Biochemist: A tyrosine sits amid the helical site on our target, a DUF2383 domain-containing protein from Paracoccaceae, with a proline and a leucine on one side and arginines on the other.

The target sequence is MPLRRALVALLIEFETSLEEMENMQARSPTPLLYSVLVRRRRAAMTLRSRLSRKDRPRRRSQFSGPSGVQHLLAREAELLRLFDVALAESRVEPELAPLLRSLRAEVEQARITLRQISA

The starting minibinder is HEDDEEEIARLMELLEELIEEYRNSPDSELSRMLFREIMQLFMAIAKELEAMYEEAAEAGDEEEAEEADERFDEFMEFVAEFVEEAERRLN

Here is the predicted structure of the unmutated complex.
């Protein structure tokens, strides 16, 4: 099912982003990154609870490098694209669209905050 | 202990003192040291507020969890505003 595939891809990328943020926060704690991290943890739990009958999350290798925040920003852009795909497919399950739009809005806010950190 | 509110109040009092000192500081070296201490205090307060949310959510107290979440968001808005203020002072 295209919707299920889109949601699985979204969840995998969401949890990969979460792992990368946790690693960056552990190495260099900052309050603005912490706020993004807290919100992302809650969002991932919410999304996972709606898809709990699905595949286990894929674990990603940690990358180290001087462009950590820029890497996070690139991943947020990919998340927005995956949300748009999932929203386009959500016609078959219309109750899901409000959740997807809400989580997408949180990703947009996270991008704003991450850009502030990189400035 | 259930003194999360006491700890937050203590941390907020210290934060207010450091921010006042930062704003009144004429020396850029002292200002940078104060800024770093303020950032550490922001982290401590943010962690306490998140802990309050987690406790309420675990207990199933939806109203208390929502209130804690709102406090966290309001605090982080203040943090973002302070960071912008600090960036303006560098110019």
């Amino acid at each position: 099912m295209p919707l299920r595939r889109a949601l699985v891809a979204l969840l995998i990328e969401f949890e990969t982003s979460l792992e990368e943020m946790e690693n960056m926060q552990a190495r260099s704690p900052t309050p603005l990154l912490y706020s993004v991290l807290v919100r992302r943890r809650r969002a991932a739990m919410t999304l996972r609870s709606r898809l709990s009958r699905k595949d286990r999350p894929r674990r990603r290798s940690q990358f180290s490098g001087p462009s950590g925040v820029q890497h996070l920003l690139a991943r947020e852009a990919e998340l927005l694209r995956l949300f748009d795909v999932a929203l386009a497919e959500s016609r078959v399950e219309p109750e899901l669209a409000p959740l997807l739009r809400s989580l997408r809005a949180e990703v947009e806010q996270a991008r704003i905050t991450l850009r502030q950190i990189s400035a | 202990h259930e003194d999360d509110e006491e700890e937050i109040a203590r941390l907020m009092e210290l934060l207010e003192e450091l921010i006042e000192e930062y704003r009144n500081s004429p020396d850029s070296e002292l200002s940078r040291m104060l800024f770093r201490e303020i950032m550490q205090l922001f982290m401590a307060i943010a962690k306490e507020l998140e802990a309050m949310y987690e406790e309420a959510a675990e207990a199933g107290d939806e109203e208390e969890a929502e209130e804690a979440d709102e406090r966290f968001d309001e605090f982080m808005e203040f943090v973002a505003e302070f960071v912008e203020e600090a960036e303006r002072r560098l110019n």

How do they meet?

Structural biologist: Every structure and binding outcome here is a computed prediction, with nothing measured. The binder uses its second and third helices to cover that tyrosine, Tyr34, and the target's Pro31, Leu32 and Val38. Its acidic side chains pair with target Arg39 and Arg42, and its backbone hydrogen-bonds to target Gln116.

Biochemist: Binder Phe72 rests on target Tyr34, Ser35 and Val38, and Val83 on target Leu32. Suppose we change phenylalanine 72 to valine and valine 83 to methionine. Is the binder predicted to be poorer?

Structural biologist: Yes, far poorer, so the starting design remains the incumbent. No reliable bound arrangement emerges, leaving no contacts to explain why.

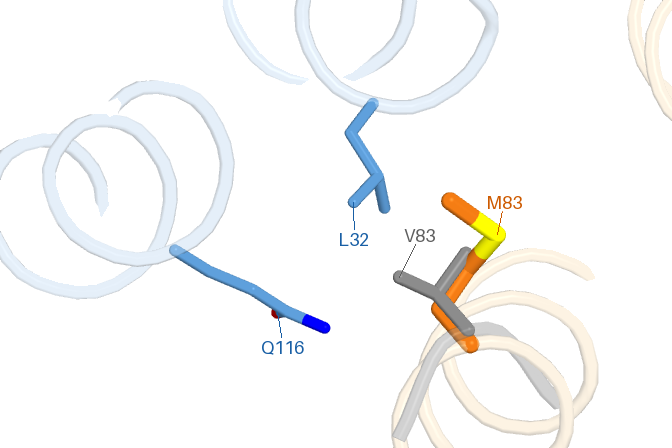
Valine 83 to methionine, overlaid on the earlier pose near target Leu32 and Gln116, with the old side chain gray, the new orange and target residues blue. Here and below, any dashes link polar atoms that lie close in one sampled model; the text follows the consensus of the predictions, so the two can differ.

Biochemist: Binder Phe42 touches target Pro31, Met43 touches target Thr30, Pro31 and Tyr34, and Ala80 makes the backbone bond to Gln116. Tell me what phenylalanine 42 to methionine, methionine 43 to threonine and alanine 80 to histidine do to affinity.

Structural biologist: They raise predicted affinity, and all carry forward. Met42 keeps Pro31, while Thr43 only grazes the target. His80 retains the backbone bond, adds a side-chain hydrogen bond to Gln116 and meets target Leu32 and Thr113. That extra reach may help, though no mutation is isolated.

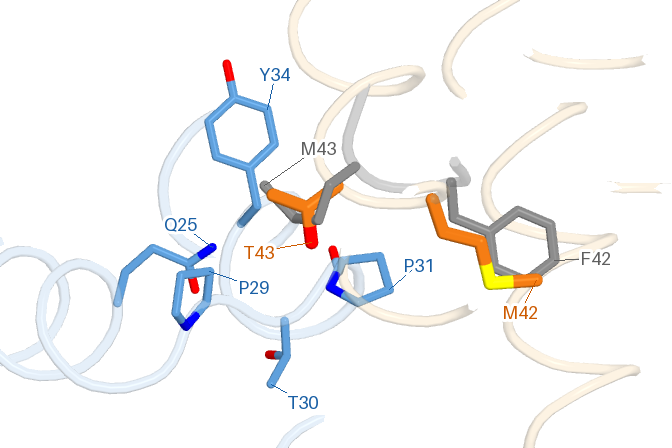
Methionine 43 to threonine and phenylalanine 42 to methionine, near target Thr30, Pro31 and Tyr34.

Biochemist: Binder Glu50 now lies against target Tyr34 and Val38 and forms a salt bridge with Arg42, which binder Tyr53 also touches. With glutamate 50 to glutamine and tyrosine 53 to phenylalanine, is predicted binding stronger or weaker?

Structural biologist: Neither, so the incumbent stays. Gln50 keeps the packing and hydrogen-bonds to Arg42, and Phe53 still touches that arginine, though binder His80 loses its backbone bond. Similar shapes seem to suffice here.

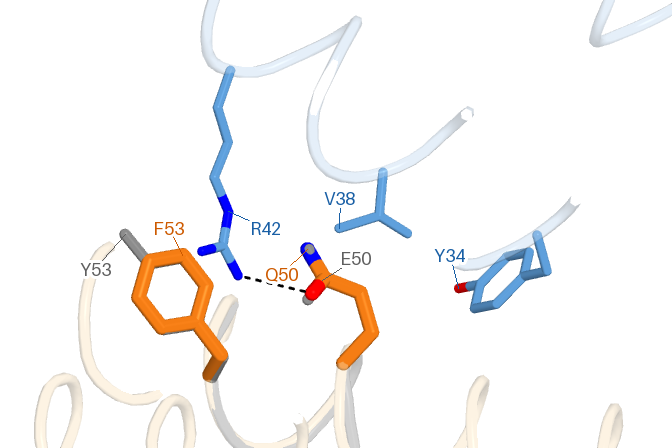
Glutamate 50 to glutamine and tyrosine 53 to phenylalanine, beside target Tyr34, Val38 and Arg42.

Biochemist: Binder Asp69 pairs with target Arg39 and, like Glu50, with Arg42, while Glu87 skims target Gln116 and Ala119. What do glutamate 50 to histidine, aspartate 69 to serine and glutamate 87 to lysine do to predicted affinity?

Structural biologist: They lower it and are dropped. His50 keeps its packing without the salt bridge, and Ser69 makes no lasting contact. Lys87 meets Ala119 and bonds to Gln116's backbone, and binder Glu84 also bonds to Gln116. Removing acids beside the arginines probably outweighs those gains.

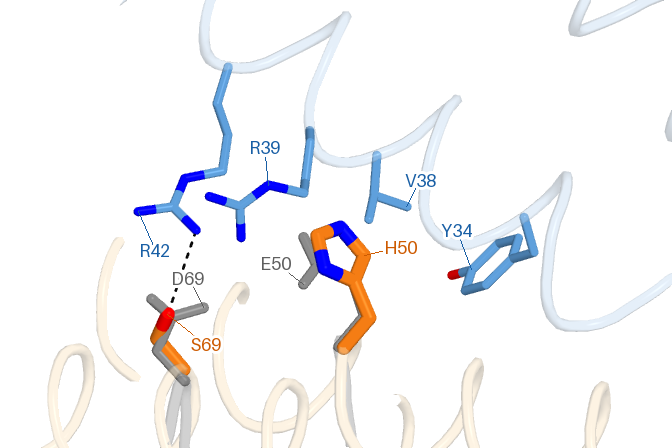
Glutamate 50 to histidine and aspartate 69 to serine, near target Val38, Arg39 and Arg42.

Biochemist: Suppose we alter only that skimming residue, glutamate 87 to glutamine. Is this mutant a poorer binder?

Structural biologist: No, it is predicted to be better, and becomes the incumbent. Gln87 hydrogen-bonds to the backbone of target Gln116. An amide can donate a hydrogen bond where a carboxylate cannot, which plausibly explains the gain.

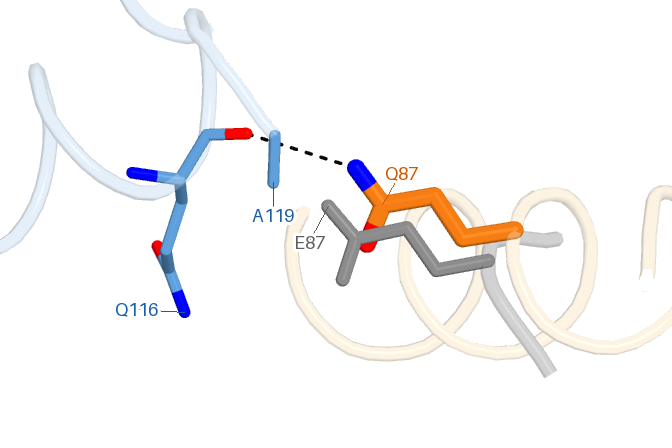
Glutamate 87 to glutamine, beside target Gln116 and Ala119.

Biochemist: Binder Asp73 forms a salt bridge with target Arg39. Tell me what aspartate 73 to serine does to affinity.

Structural biologist: It leaves predicted affinity about unchanged, and Asp73 stays. Ser73 hydrogen-bonds to Arg39, apparently an adequate substitute.

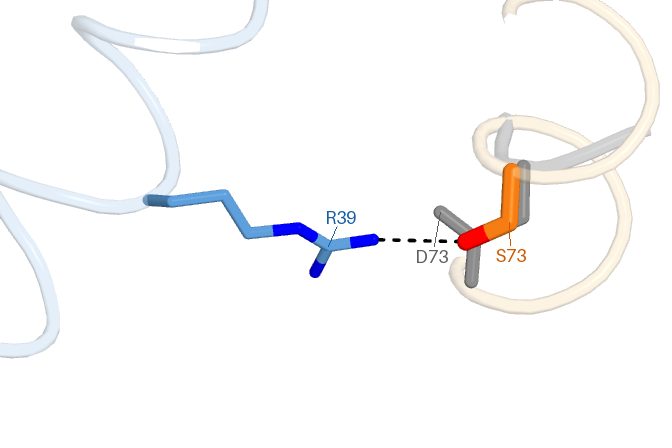
Aspartate 73 to serine, beside target Arg39.

Biochemist: Binder Met39 touches target Pro31, while Glu54 and Phe75 have no stable target contact. Would you call a mutant with methionine 39 to glutamine, glutamate 54 to asparagine and phenylalanine 75 to leucine stronger or weaker?

Structural biologist: Neither; modelled binding is comparable, and the incumbent holds. Gln39 still covers Pro31, perhaps because it resembles methionine in length. Binder Glu50 leaves target Tyr34 and binder Met76 leaves target Leu32, at no evident cost.

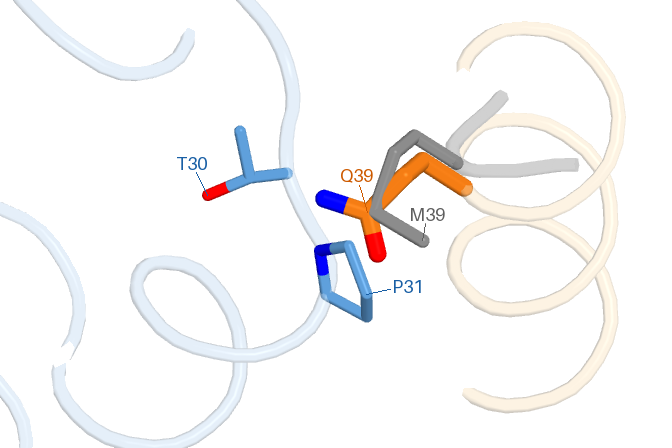
Methionine 39 to glutamine, near target Thr30 and Pro31.

Biochemist: Binder Val79 nestles against target Pro31 and Leu32. What does valine 79 to tryptophan do to affinity?

Structural biologist: It sharply lowers predicted affinity, so Val79 stays. The binder shifts, with Trp79 against target Pro29, Thr30, Pro31 and Tyr34. Binder Met39 and Met42 lose Pro31, and binder Lys47 loses Tyr34. The indole seems too bulky for the original fit, despite new contacts elsewhere.

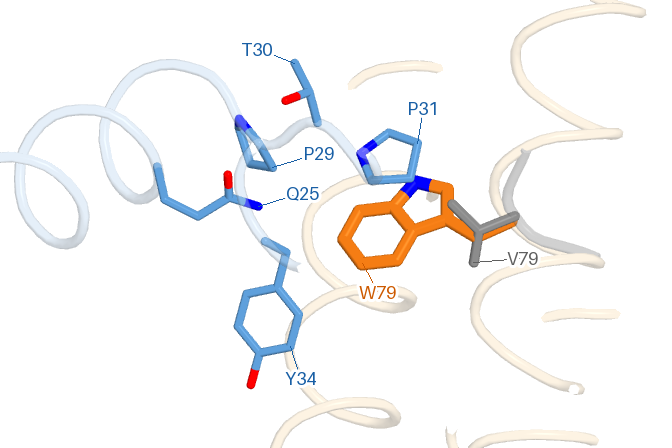
Valine 79 to tryptophan near target Pro29, Pro31 and Tyr34, with the old binder overlaid on the new pose.

Biochemist: Binder Tyr53 leans on target Arg42, and Gln87 bonds to target Gln116. Suppose we make tyrosine 53 to phenylalanine and glutamine 87 to tryptophan. Is predicted binding poorer?

Structural biologist: Yes, and neither is kept. Phe53 retains Arg42, while Trp87 trades the hydrogen bond for contact with target Ala119. That trade is the likelier cause, since an earlier mutant tolerates Phe53.

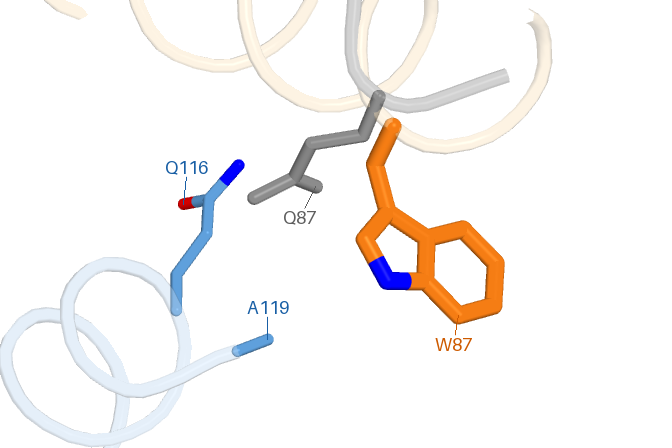
Glutamine 87 to tryptophan, beside target Gln116 and Ala119.

Biochemist: Binder Ala46 touches target Tyr34, and Glu50 spans target Tyr34, Val38 and Arg42. Tell me what alanine 46 to leucine and glutamate 50 to aspartate do to affinity.

Structural biologist: They raise computed affinity, giving a new incumbent. Leu46 reaches target Pro31 as well as Tyr34, while Asp50 keeps Val38 and the salt bridge. Binder Thr43 gains Tyr34, whereas Phe72, Met76 and His80 lose target Tyr34, Pro31 and Leu32, respectively. Leucine may fill the hydrophobic patch better as the shorter acid makes room, but their effects are not separated.

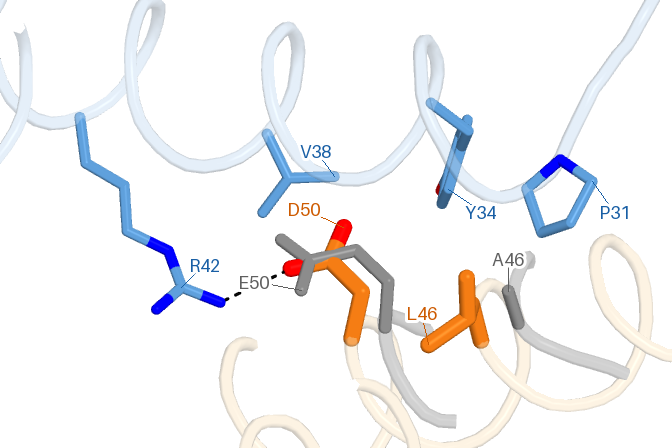
Glutamate 50 to aspartate and alanine 46 to leucine, near target Pro31, Tyr34, Val38 and Arg42.

Biochemist: Binder Glu67 has no persistent target contact. With glutamate 67 to aspartate, is binding stronger or weaker?

Structural biologist: Neither, by prediction, and Glu67 stays. Asp67 makes no lasting contact either and keeps the charge, which probably explains it.

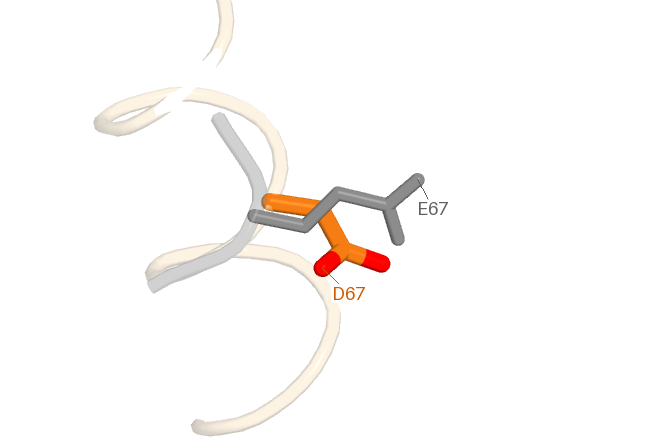
Glutamate 67 to aspartate, with no target residue close enough to draw.

Biochemist: Binder Lys47 touches target Tyr34, Asp50 meets target Val38 and Arg42, and Asp73 pairs with target Arg39. What do lysine 47 to tyrosine, aspartate 50 to tryptophan and aspartate 73 to glutamine do to predicted affinity?

Structural biologist: They lower it greatly and are discarded. The binder moves, with Tyr47 meeting target Arg41 and Met45, Trp50 meeting target Met45 and Thr46, and Gln73 just brushing Arg42. Binder Asp69 also loses Arg39. Added bulk and lost acids may together unseat it.

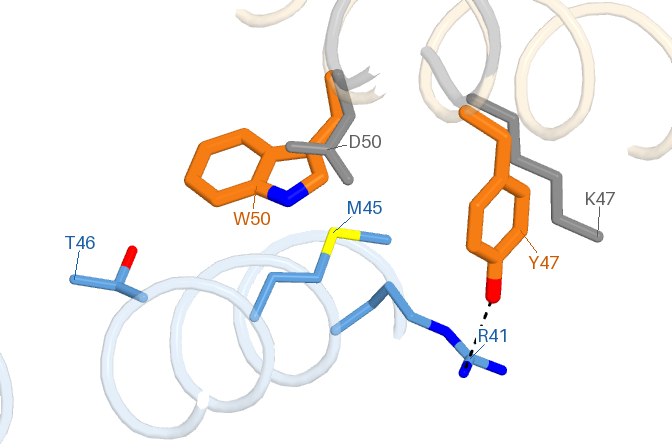
Aspartate 50 to tryptophan and lysine 47 to tyrosine near target Arg41, Met45 and Thr46, with the old binder overlaid on the new pose.

Biochemist: Binder Phe72 now rests on target Ser35 and Val38. Suppose phenylalanine 72 to valine comes alone. Is the binder poorer?

Structural biologist: Yes, it is predicted to be poorer, so Phe72 stays. Val72 makes no consistent contact, presumably because it is too short to reach the target helix.

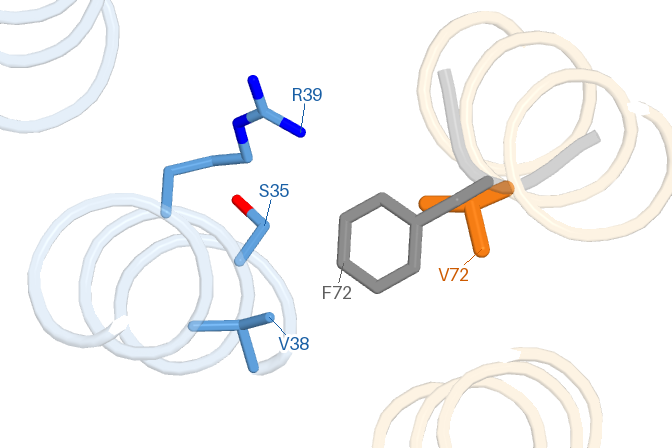
Phenylalanine 72 to valine, near target Ser35, Val38 and Arg39.

Biochemist: Binder Tyr53 and Asp73 meet the target's arginines, and Val79 meets target Pro31 and Leu32. With tyrosine 53 to leucine, aspartate 73 to asparagine and valine 79 to alanine, is predicted binding stronger or weaker?

Structural biologist: Much weaker, and the incumbent stands. This mutant cannot be placed on the target with confidence. Smaller side chains may thin the packing, but there are no contacts to confirm that.

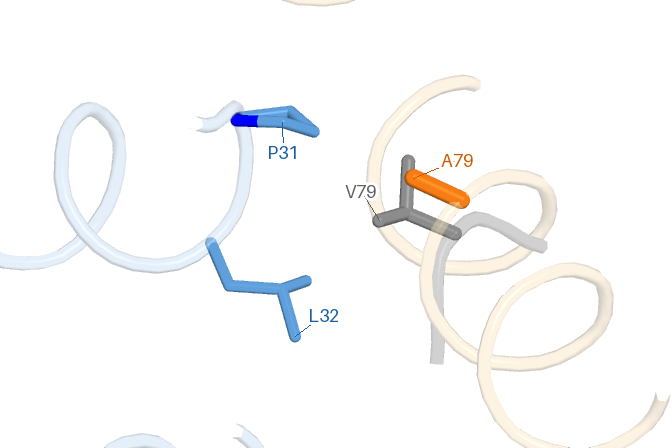
Valine 79 to alanine, near target Pro31 and Leu32.

Biochemist: Binder Asp73 still pairs with target Arg39. Tell me what aspartate 73 to serine does in this incumbent.

Structural biologist: It again leaves expected affinity about the same and is not adopted. Ser73 hydrogen-bonds to Arg39, and binder Asp69 may supply enough charge nearby.

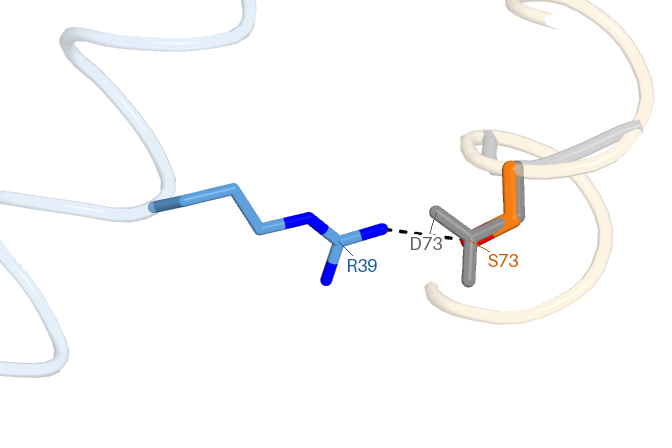
Aspartate 73 to serine, next to target Arg39.

Biochemist: Binder Asp50 meets target Val38 and Arg42, Phe72 meets target Ser35 and Val38, and Val83 meets target Leu32 and Gln116. What do aspartate 50 to glutamate, phenylalanine 72 to tyrosine and valine 83 to tyrosine do to affinity?

Structural biologist: Predicted affinity falls steeply, so none is kept. Glu50 touches Val38 and hydrogen-bonds to target Tyr34 but lacks the salt bridge. Tyr72 scarcely reaches the target, Tyr83 keeps valine's partners, and binder His80 loses its backbone bond. Earlier incumbents accommodate Glu50, so crowding by the tyrosines seems the likelier cause.

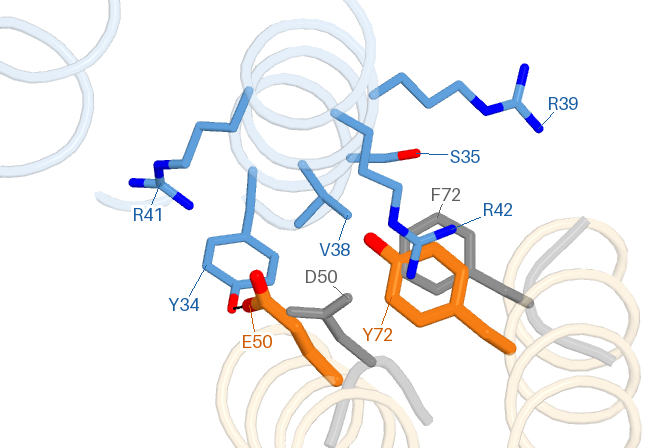
Aspartate 50 to glutamate and phenylalanine 72 to tyrosine, near target Tyr34, Ser35, Val38 and Arg42.

Biochemist: Binder Lys47 lies on target Tyr34, Asp69 pairs with target Arg39 and Arg42, and Phe72 covers target Ser35 and Val38. Suppose we make lysine 47 to leucine, aspartate 69 to glutamate and phenylalanine 72 to tyrosine. Is predicted binding poorer?

Structural biologist: Yes, far poorer, and the incumbent remains. There is no trustworthy pose to inspect. Both mutants with Tyr72 fare badly, hinting that its hydroxyl fits poorly, but neither isolates it.

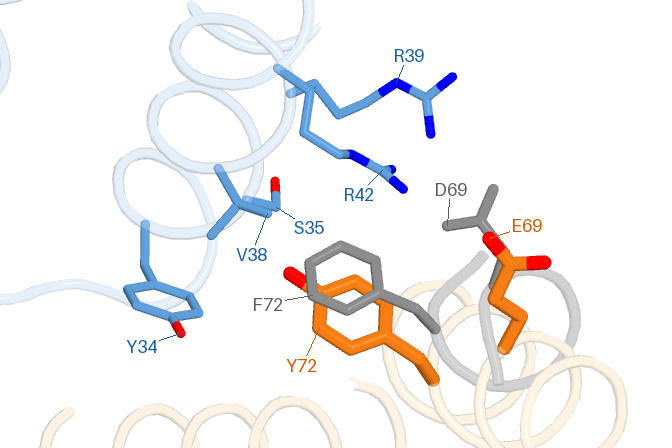
Phenylalanine 72 to tyrosine and aspartate 69 to glutamate, near target Ser35, Val38, Arg39 and Arg42.

Biochemist: Which design is best overall?

Structural biologist: The incumbent, carrying Met42, Thr43, Leu46, Asp50, His80 and Gln87. It has a confidently modelled interface and is predicted to bind far better than the start.

Its sequence is HEDDEEEIARLMELLEELIEEYRNSPDSELSRMLFREIMQLMTAILKELDAMYEEAAEAGDEEEAEEADERFDEFMEFVHEFVEEAQRRLN

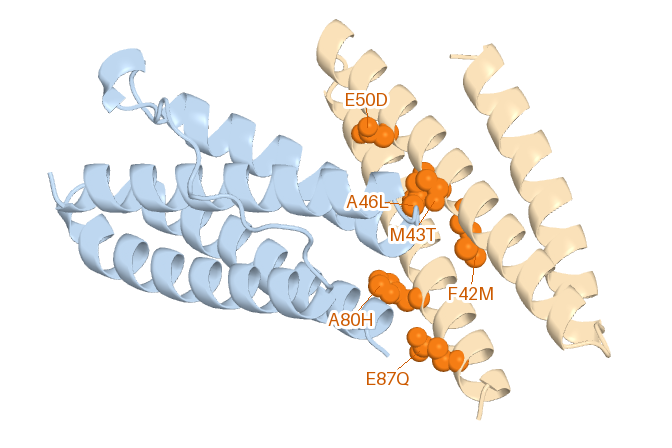
The final complex, with the target pale blue, the binder pale orange and side chains that differ from the start as orange spheres.

Biochemist: So what does this target want from a binder?

Structural biologist: The predictions favor a closely fitted hydrophobic center, with binder Phe72 on target Ser35 and Val38, and compact Val79 on target Pro31 and Leu32. Binder Leu46, favored together with Asp50, covers target Pro31 and Tyr34.

On one flank, they favor acids at binder positions 50 and 69 facing the target's arginines, with an aromatic ring at 53, although glutamine at 50 and serine at 73 appear tolerable. On the other, they favor hydrogen bonds to target Gln116 from binder Gln87 and probably His80, whose benefit comes alongside Met42 and Thr43.

They argue against valine at binder position 72 and tryptophan at 79. Less certainly, because the mutations come in groups, they discourage tyrosine at 72, large aromatics at 47, 50, 83 and 87, and removing the acids at 50 and 69 together.